# Mutating a minibinder against translation machinery-associated protein 16

A leucine near the N terminus of the target, translation machinery-associated protein 16 from Saccharomycetales, was the most distinctive residue of this site, sitting in a cradle of the binder's hydrophobic side chains. All structures and binding effects described here were computed, and none was measured.

Target sequence: MPIGKSLRKVTKNISKSKSAIHPKGRKFKQLTRASLREKKIAAKKELRSEQKQNDLLIVAFFQDSILETSRLDTKIFTIDDMKAFIETFIARDDQELQDLKDSRRPGRPASNKQMLLEARREQECGFYSAGWSVPDLTNEENVQRLRAWEGSFGGVTSLKFVSVSEKSQ

Starting minibinder, 85 residues: SEESERERQRRIREYRREIIRDSKPRVEEYKRSSDPEEKLDLARKLARFIKRHLWKVKEKNPDITGEDILDLEDKVFRRIDKELQ

This is the structural model for those sequences.
Amino acid sequence: MPIGKSLRKVTKNISKSKSAIHPKGRKFKQLTRASLREKKIAAKKELRSEQKQNDLLIVAFFQDSILETSRLDTKIFTIDDMKAFIETFIARDDQELQDLKDSRRPGRPASNKQMLLEARREQECGFYSAGWSVPDLTNEENVQRLRAWEGSFGGVTSLKFVSVSEKSQ
Amino acid sequence: SEESERERQRRIREYRREIIRDSKPRVEEYKRSSDPEEKLDLARKLARFIKRHLWKVKEKNPDITGEDILDLEDKVFRRIDKELQ
Repeated sequence: MPIGKSLRKVTKNISKSKSAIHPKGRKFKQLTRASLREKKIAAKKELRSEQKQNDLLIVAFFQDSILETSRLDTKIFTIDDMKAFIETFIARDDQELQDLKDSRRPGRPASNKQMLLEARREQECGFYSAGWSVPDLTNEENVQRLRAWEGSFGGVTSLKFVSVSEKSQ
Repeated sequence: SEESERERQRRIREYRREIIRDSKPRVEEYKRSSDPEEKLDLARKLARFIKRHLWKVKEKNPDITGEDILDLEDKVFRRIDKELQ
């Protein structure tokens, strides 16, 4: 069981979701001050190139949110509910980011992991500010379709999406 | 009625056994993996499978209450947690 947590809580620990920041097959050069800027740029480029996988993360999170037992009787959700889900999703790595900052010695550059998580958070805040295309939870049929979704890219095409931003009401 | 409640509880026990049985292939897949990141992904998929099953139980059985579903969820996850050890 990962991180000494029960299986029940693993879906609530969204900071460990499979993502573009998983460093399989990548090699990072030894960090210098000039290399740190290059690492930040590379992290942002990698996040853009893996955008399709990142799009599925929020859809899976929306599914997790509406599959919570306390919400199983809810047929539709409000725009405010959807905004709360987006905000929770964006904040999912905040504890890990704080832990990484707390373990780092003052004056040392940020770790590669910290830079990737910060870049992703910044990108997602940008999506939310501009309007993030997320599953429409104000439609009962769509809520049921999302609950039944098996996690495939193909299954996403049957879902309706709507743009939700910080200013949506 | 007492008879209606006994029938409901019987269905819940059957669903519990069904979910645990149907979870077995995913439990075995988790146990076969030696990669911590893959194990985390498999654990998430297993938890989602269980929660989707619980949703389907609730959909098919309007008389099963949210409290019953919470109890069922707890019992299923506790049992599966032991099997993942």

That leucine, target Leu7, lay against Leu46 and Ala47 of binder helix 2 and Phe77, Ile80 and Leu84 of helix 3. Further along, binder Trp55 rested among target Leu67, Leu72, Arg147 and Ala148. Each design was made from the best one so far, called the parent, and compared with it. All mutations were in the binder.

1. With Phe77Ile, the complex was predicted to form less readily. The isoleucine kept the ring's contacts with target Leu7 and Arg8 and added Thr11. However, binder Ala47 slid from target Leu7 to Thr11, packing on target Lys16 was lost, and binder Arg78 approached the like charge of target Arg8. The smaller side chain may have seated the target's N-terminal helix less well.

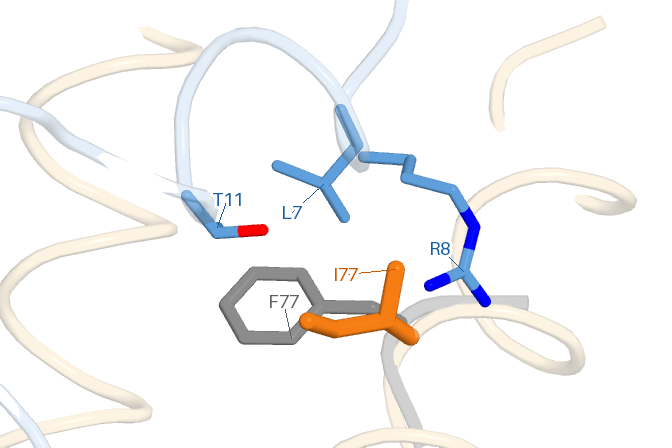
Phe77Ile beside target Leu7, Arg8 and Thr11, with the old side chain gray, the new one orange and target residues blue. Dashes in these pictures mark polar contacts in a single prediction; only those that persist from model to model count as bonds in the text.

2. Relative to the parent, Trp55Tyr greatly weakened the predicted association. The tryptophan had bridged target Leu67 and Leu72 on one side and Arg147 and Ala148 on the other, whereas the mutant could not be placed reliably on the target. A single ring presumably covered too little of that surface.

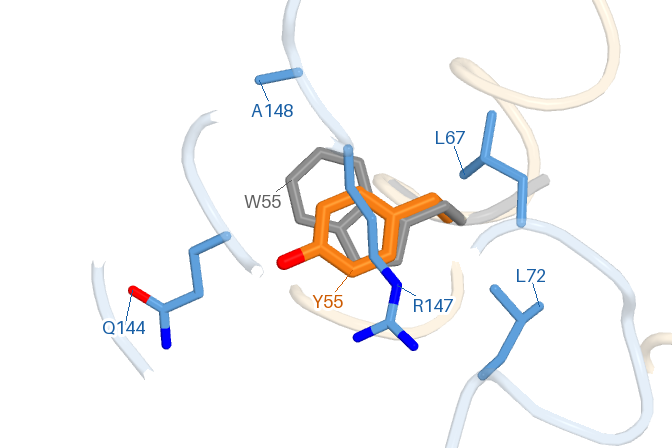
Trp55Tyr among target Leu67, Leu72, Gln144, Arg147 and Ala148.

3. My read on Leu40Lys + Trp55Phe was a large loss in predicted affinity. No dependable complex emerged. Phenylalanine is smaller than tryptophan, and the lysine put a positive charge where leucine had touched target Lys16. The ring change seemed the likelier cause after the tyrosine result, but it was not isolated.

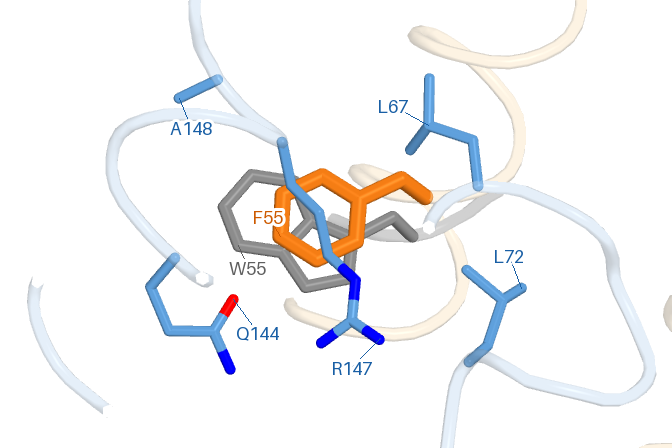
Trp55Phe with target Leu67, Leu72, Arg147 and Ala148.

4. With Leu40Glu + Glu73Gln installed, the design was modelled as an inferior binder. Binder Glu40 gave up the leucine's contact with target Lys16 and found no lasting partner. Binder Glu73 had formed a salt bridge with target Arg8 and a hydrogen bond with Thr69, but the neutral glutamine only grazed them. Either loss could have contributed.

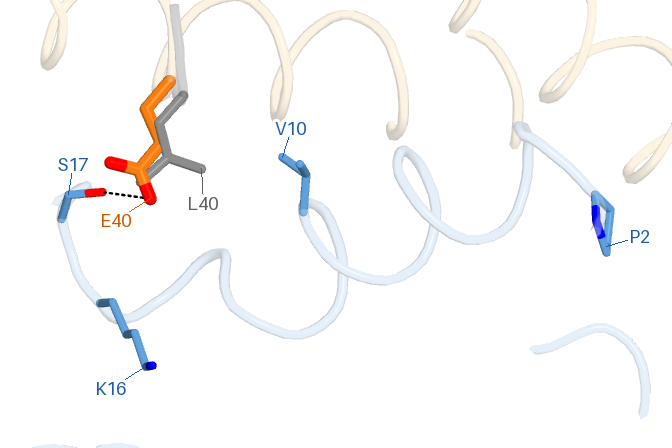
Leu40Glu near target Pro2, Val10, Lys16 and Ser17.

5. For predicted binding, Lys51Thr was severely detrimental. The lysine had reached from helix 2 across target Leu67 to pair with Glu68, and with threonine the binding mode became uncertain. A short, neutral side chain probably lacked the reach and charge this position needed.

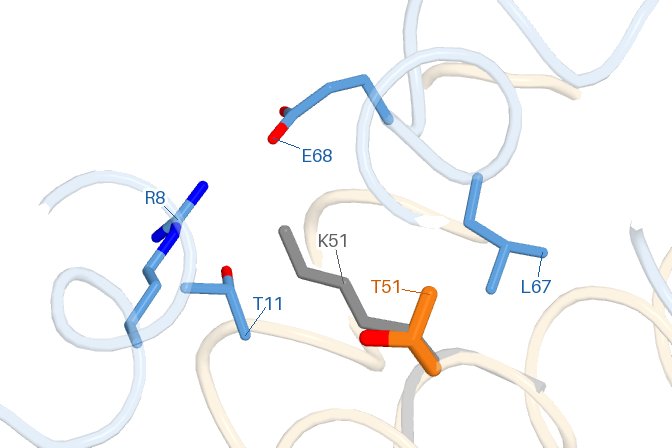
Lys51Thr laid onto the parent's pose, with target Arg8, Thr11, Leu67 and Glu68.

6. The Trp55Tyr + Leu70Ile change seemed to hurt predicted binding badly. Binder Leu70 had leaned on target Thr69, but there was no trustworthy pose in which to inspect its replacement. Trp55Tyr alone had caused a similar collapse, so this said little about isoleucine.

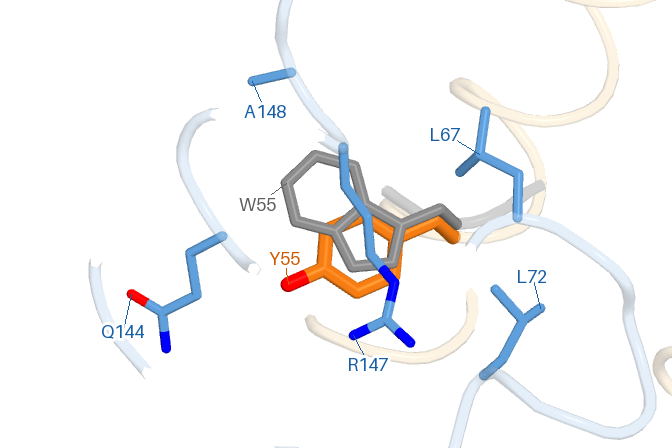
Trp55Tyr from the double mutant, with target Leu67, Leu72, Arg147 and Ala148.

7. With Leu46Lys, the complex was expected to form less readily. The leucine had formed part of the cradle around target Leu7, while the lysine made no sustained contact. The pose shifted, and binder Arg44 lost its packing against target Val10 and Lys16. A charge apparently suited this nonpolar patch poorly.

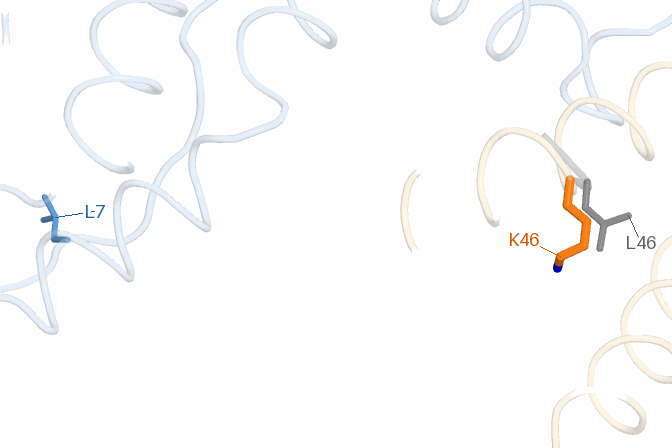
Leu46Lys next to target Leu7.

8. Relative to the parent, Leu70Lys strengthened the predicted association and was carried forward. The lysine, on helix 3, lay against target Thr69 just as the leucine had. Elsewhere, binder Arg44 gained a hydrogen bond to the backbone of target Val10, while packing on target Lys16 and Ser6 disappeared. These contacts did not clearly explain the gain.

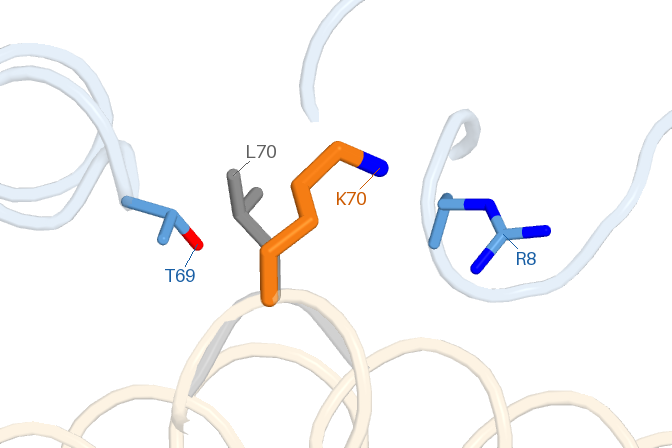
Leu70Lys with target Arg8 and Thr69.

9. I read Lys51Arg + His53Gln as a gain in predicted affinity, and both mutations joined the parent. Binder Arg51 kept the contact with target Leu67 but traded the Glu68 salt bridge for packing on target Arg8 and hydrogen bonds to its backbone and to Thr11. A guanidinium group is well suited to such branching hydrogen bonds. Position 53 stayed out of regular contact, so arginine was the more plausible contributor, though it was not tested alone.

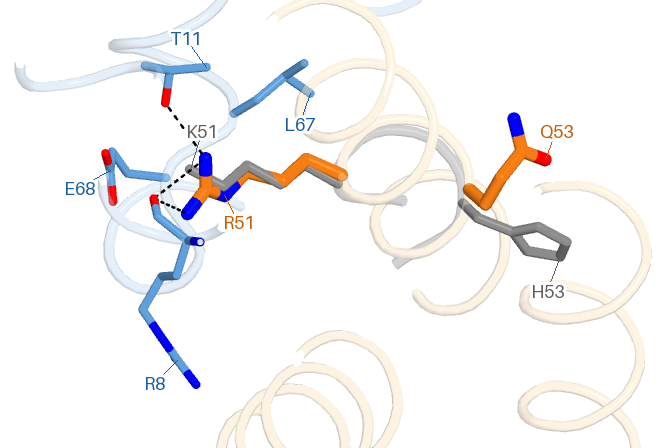
Lys51Arg + His53Gln with target Arg8, Thr11, Leu67 and Glu68.

10. Carrying Phe77Val, the design was computed to be a far inferior binder. Valine still touched target Leu7 but no longer reached Arg8. Binder Tyr30 and Arg44 also lost hydrogen bonds to the target backbone at Met1 and Val10, respectively. As with isoleucine, removing the ring appeared to unsettle the target's N-terminal segment.

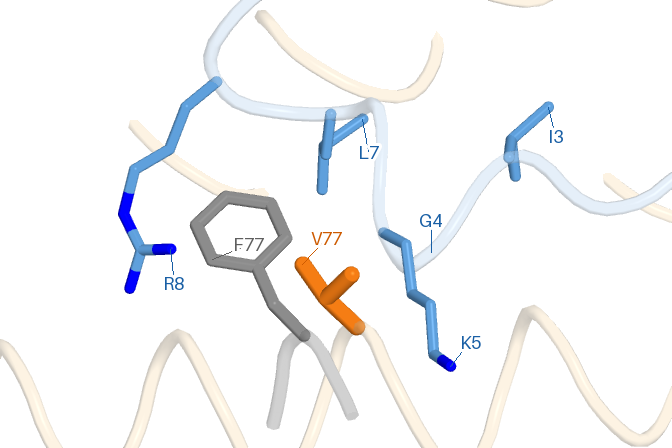
Phe77Val alongside target Ile3, Gly4, Lys5, Leu7 and Arg8.

11. For modelled binding, Arg51Leu was strongly detrimental. The arginine had linked target Arg8 and Thr11 with Leu67, and without it no convincing arrangement of the chains was found. Leucine's side chain cannot donate hydrogen bonds, which probably mattered here.

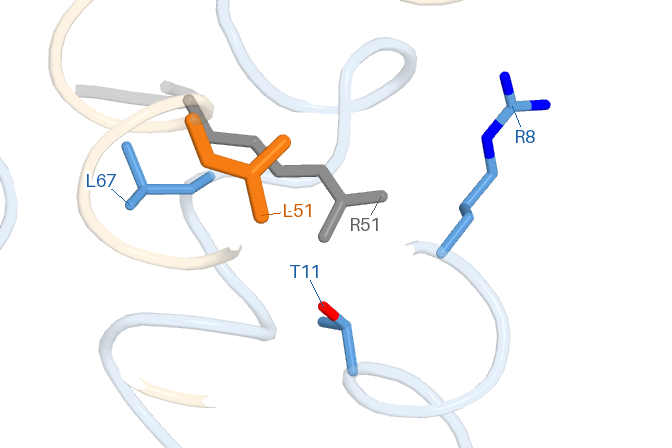
Arg51Leu with target Arg8, Thr11 and Leu67.

12. The Arg48Val + Ile80Met change seemed to hurt in the prediction. Binder Val48 lost the arginine's salt bridge to target Asp64 and only brushed nearby residues, although binder Arg51 picked up that acid. Binder Met80 preserved the contact with target Leu7, while binder Arg44 lost hydrogen bonds to the target backbone. I suspected position 48, but the mutations were not separated.

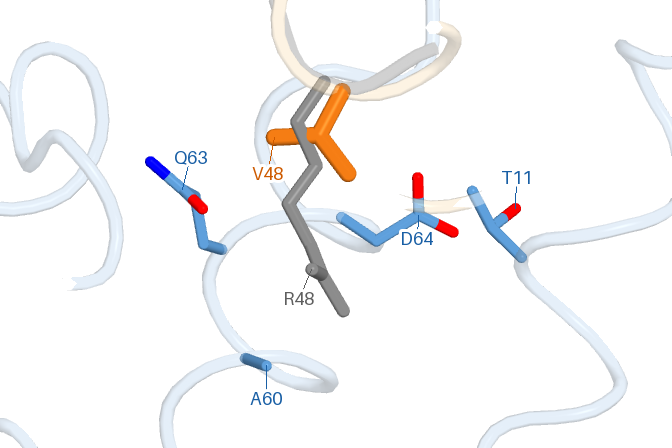
Arg48Val near target Thr11, Ala60, Gln63 and Asp64.

13. With Gly66Leu, the complex was predicted to form far more readily, and this design became the parent. Glycine on helix 3 had scarcely reached target Thr69, whereas leucine settled against target Ser70 and Asp73. The added packing, perhaps helped by leucine's greater helix propensity, apparently outweighed the loss of the salt bridge between binder Arg52 and target Glu150.

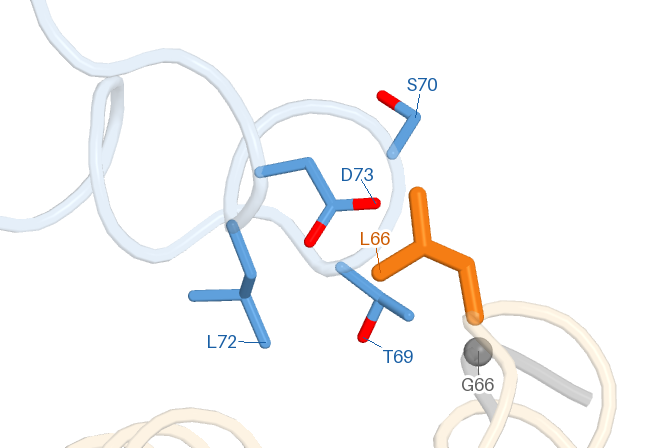
Gly66Leu with target Thr69, Ser70, Leu72 and Asp73.

14. Compared with the parent, Leu46Glu + Ile69His sharply weakened the computed association. The original residues had contacted target Leu7 and Thr69, respectively, and the mutant had no well-defined placement. Both mutations put polar groups where hydrocarbon had packed, so either or both may have been responsible.

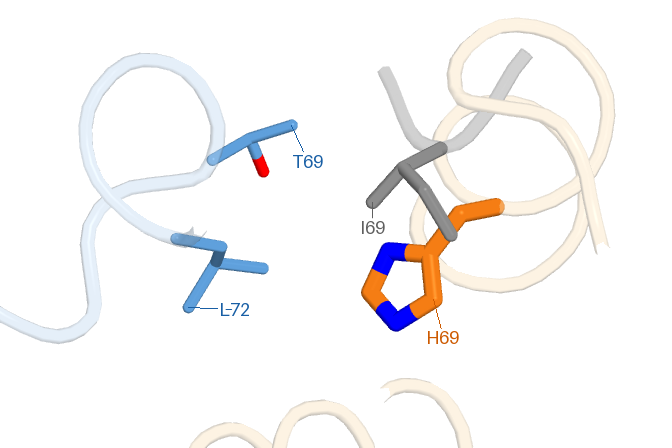
Ile69His beside target Thr69 and Leu72.

15. My read on Arg51Leu, now in the parent carrying Leu66, was a large loss in predicted affinity. This time a pose was available. Leucine retained the contact with target Leu67 but lost the hydrogen bonds to Arg8 and Thr11, and binder Trp55 and Leu66 came away from target Gln144 and Ser70, respectively. Nonpolar contact alone seemed insufficient at position 51.

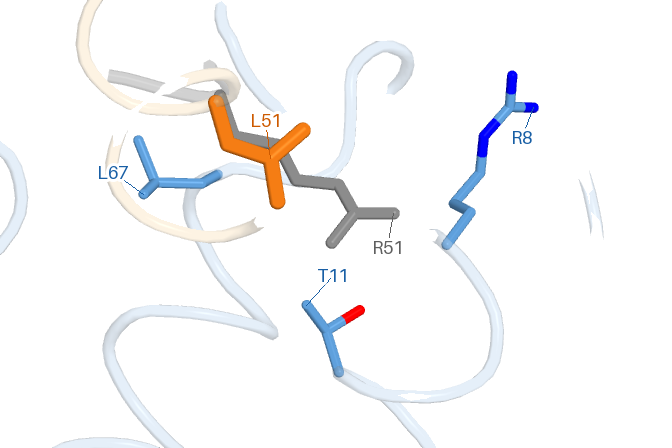
Arg51Leu in the Leu66 parent, with target Arg8, Thr11 and Leu67.

16. With Arg52Ile installed, the design was predicted to be a roughly equivalent binder, and the parent was retained. The arginine had rested on target Ala148 and Glu150, while isoleucine merely skimmed that region. Binder Arg48 left its salt bridge with target Asp64 for contacts with Gln63 and Glu150, which may have compensated.

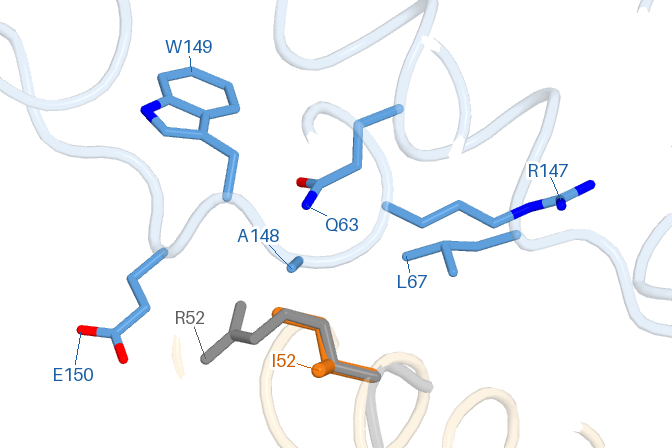
Arg52Ile near target Gln63, Leu67, Arg147, Ala148, Trp149 and Glu150.

17. For predicted binding, Phe77Tyr was highly detrimental. Tyrosine stayed on target Leu7 but lost Arg8, and binder Arg44 lost its hydrogen bonds to the backbone of target Val10 and Asn13. An aromatic ring was evidently not enough, perhaps because the added hydroxyl was too bulky or polar here.

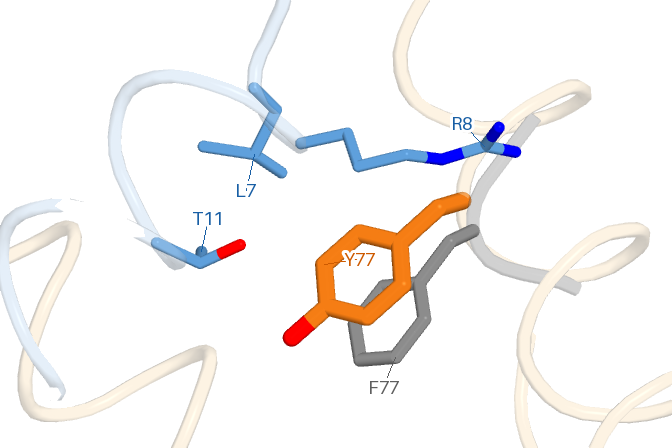
Phe77Tyr with target Leu7, Arg8 and Thr11.

18. The Arg44Gln change seemed to do essentially nothing to predicted binding and was not kept. Glutamine on helix 2 preserved the packing and backbone hydrogen bond at target Val10, gave up Asn13 and Thr11, and gained Ile14. This suggested that a neutral hydrogen-bond donor could serve as well as a charged one.

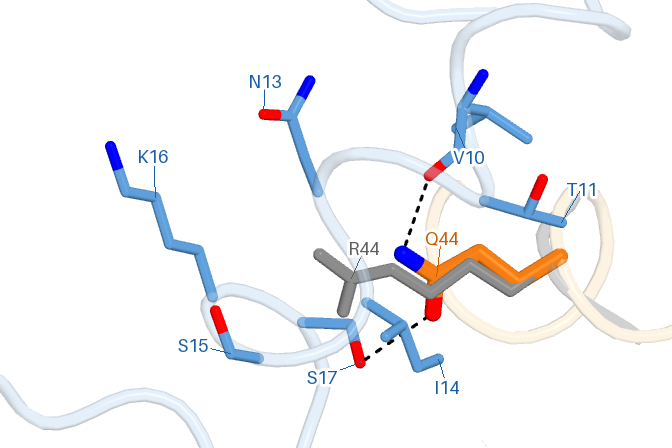
Arg44Gln alongside target Val10, Thr11, Asn13 and Ile14.

The best design overall was design 13, which carried Lys51Arg + His53Gln + Gly66Leu + Leu70Lys. It was predicted to bind far better than the starting design, with a confidently modelled interface.

Final sequence: SEESERERQRRIREYRREIIRDSKPRVEEYKRSSDPEEKLDLARKLARFIRRQLWKVKEKNPDITLEDIKDLEDKVFRRIDKELQ

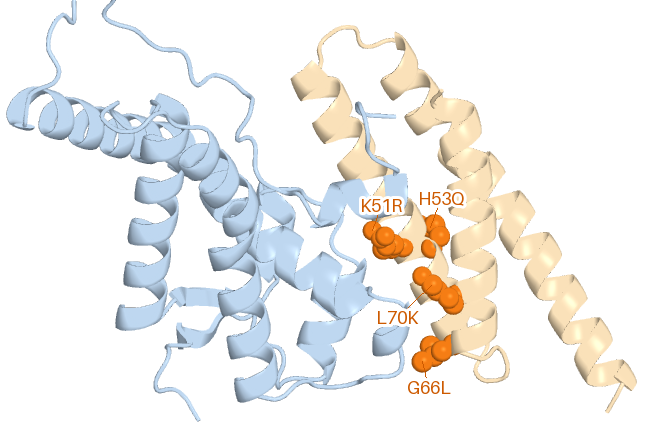
The whole final complex, with the target pale blue, the binder pale orange and side chains that differ from the start as orange spheres.

The predictions favored a binder that held both the target's N-terminal helix and the surface around target Leu67. Around target Leu7, that meant a nonpolar cradle including binder Leu46 and Phe77, where isoleucine, valine and tyrosine all fell short of phenylalanine. Against target Leu67, Leu72, Arg147 and Ala148, it meant the broad ring of binder Trp55. Between these patches, binder position 51 called for a long, positive hydrogen-bond donor, with arginine preferred when introduced alongside Gln53. On helix 3, the models favored leucine at 66 against target Ser70 and Asp73, and lysine at 70 beside target Thr69.

Binder positions 44 and 52 tolerated glutamine and isoleucine, respectively. Binder Leu40, Arg48, Ile69 and Glu73 seemed prudent to keep, although the evidence came only from double mutants. Above all, the predictions argued against a smaller ring at 55, a charge at 46, a shorter neutral side chain at 51, and shrinking or hydroxylating Phe77.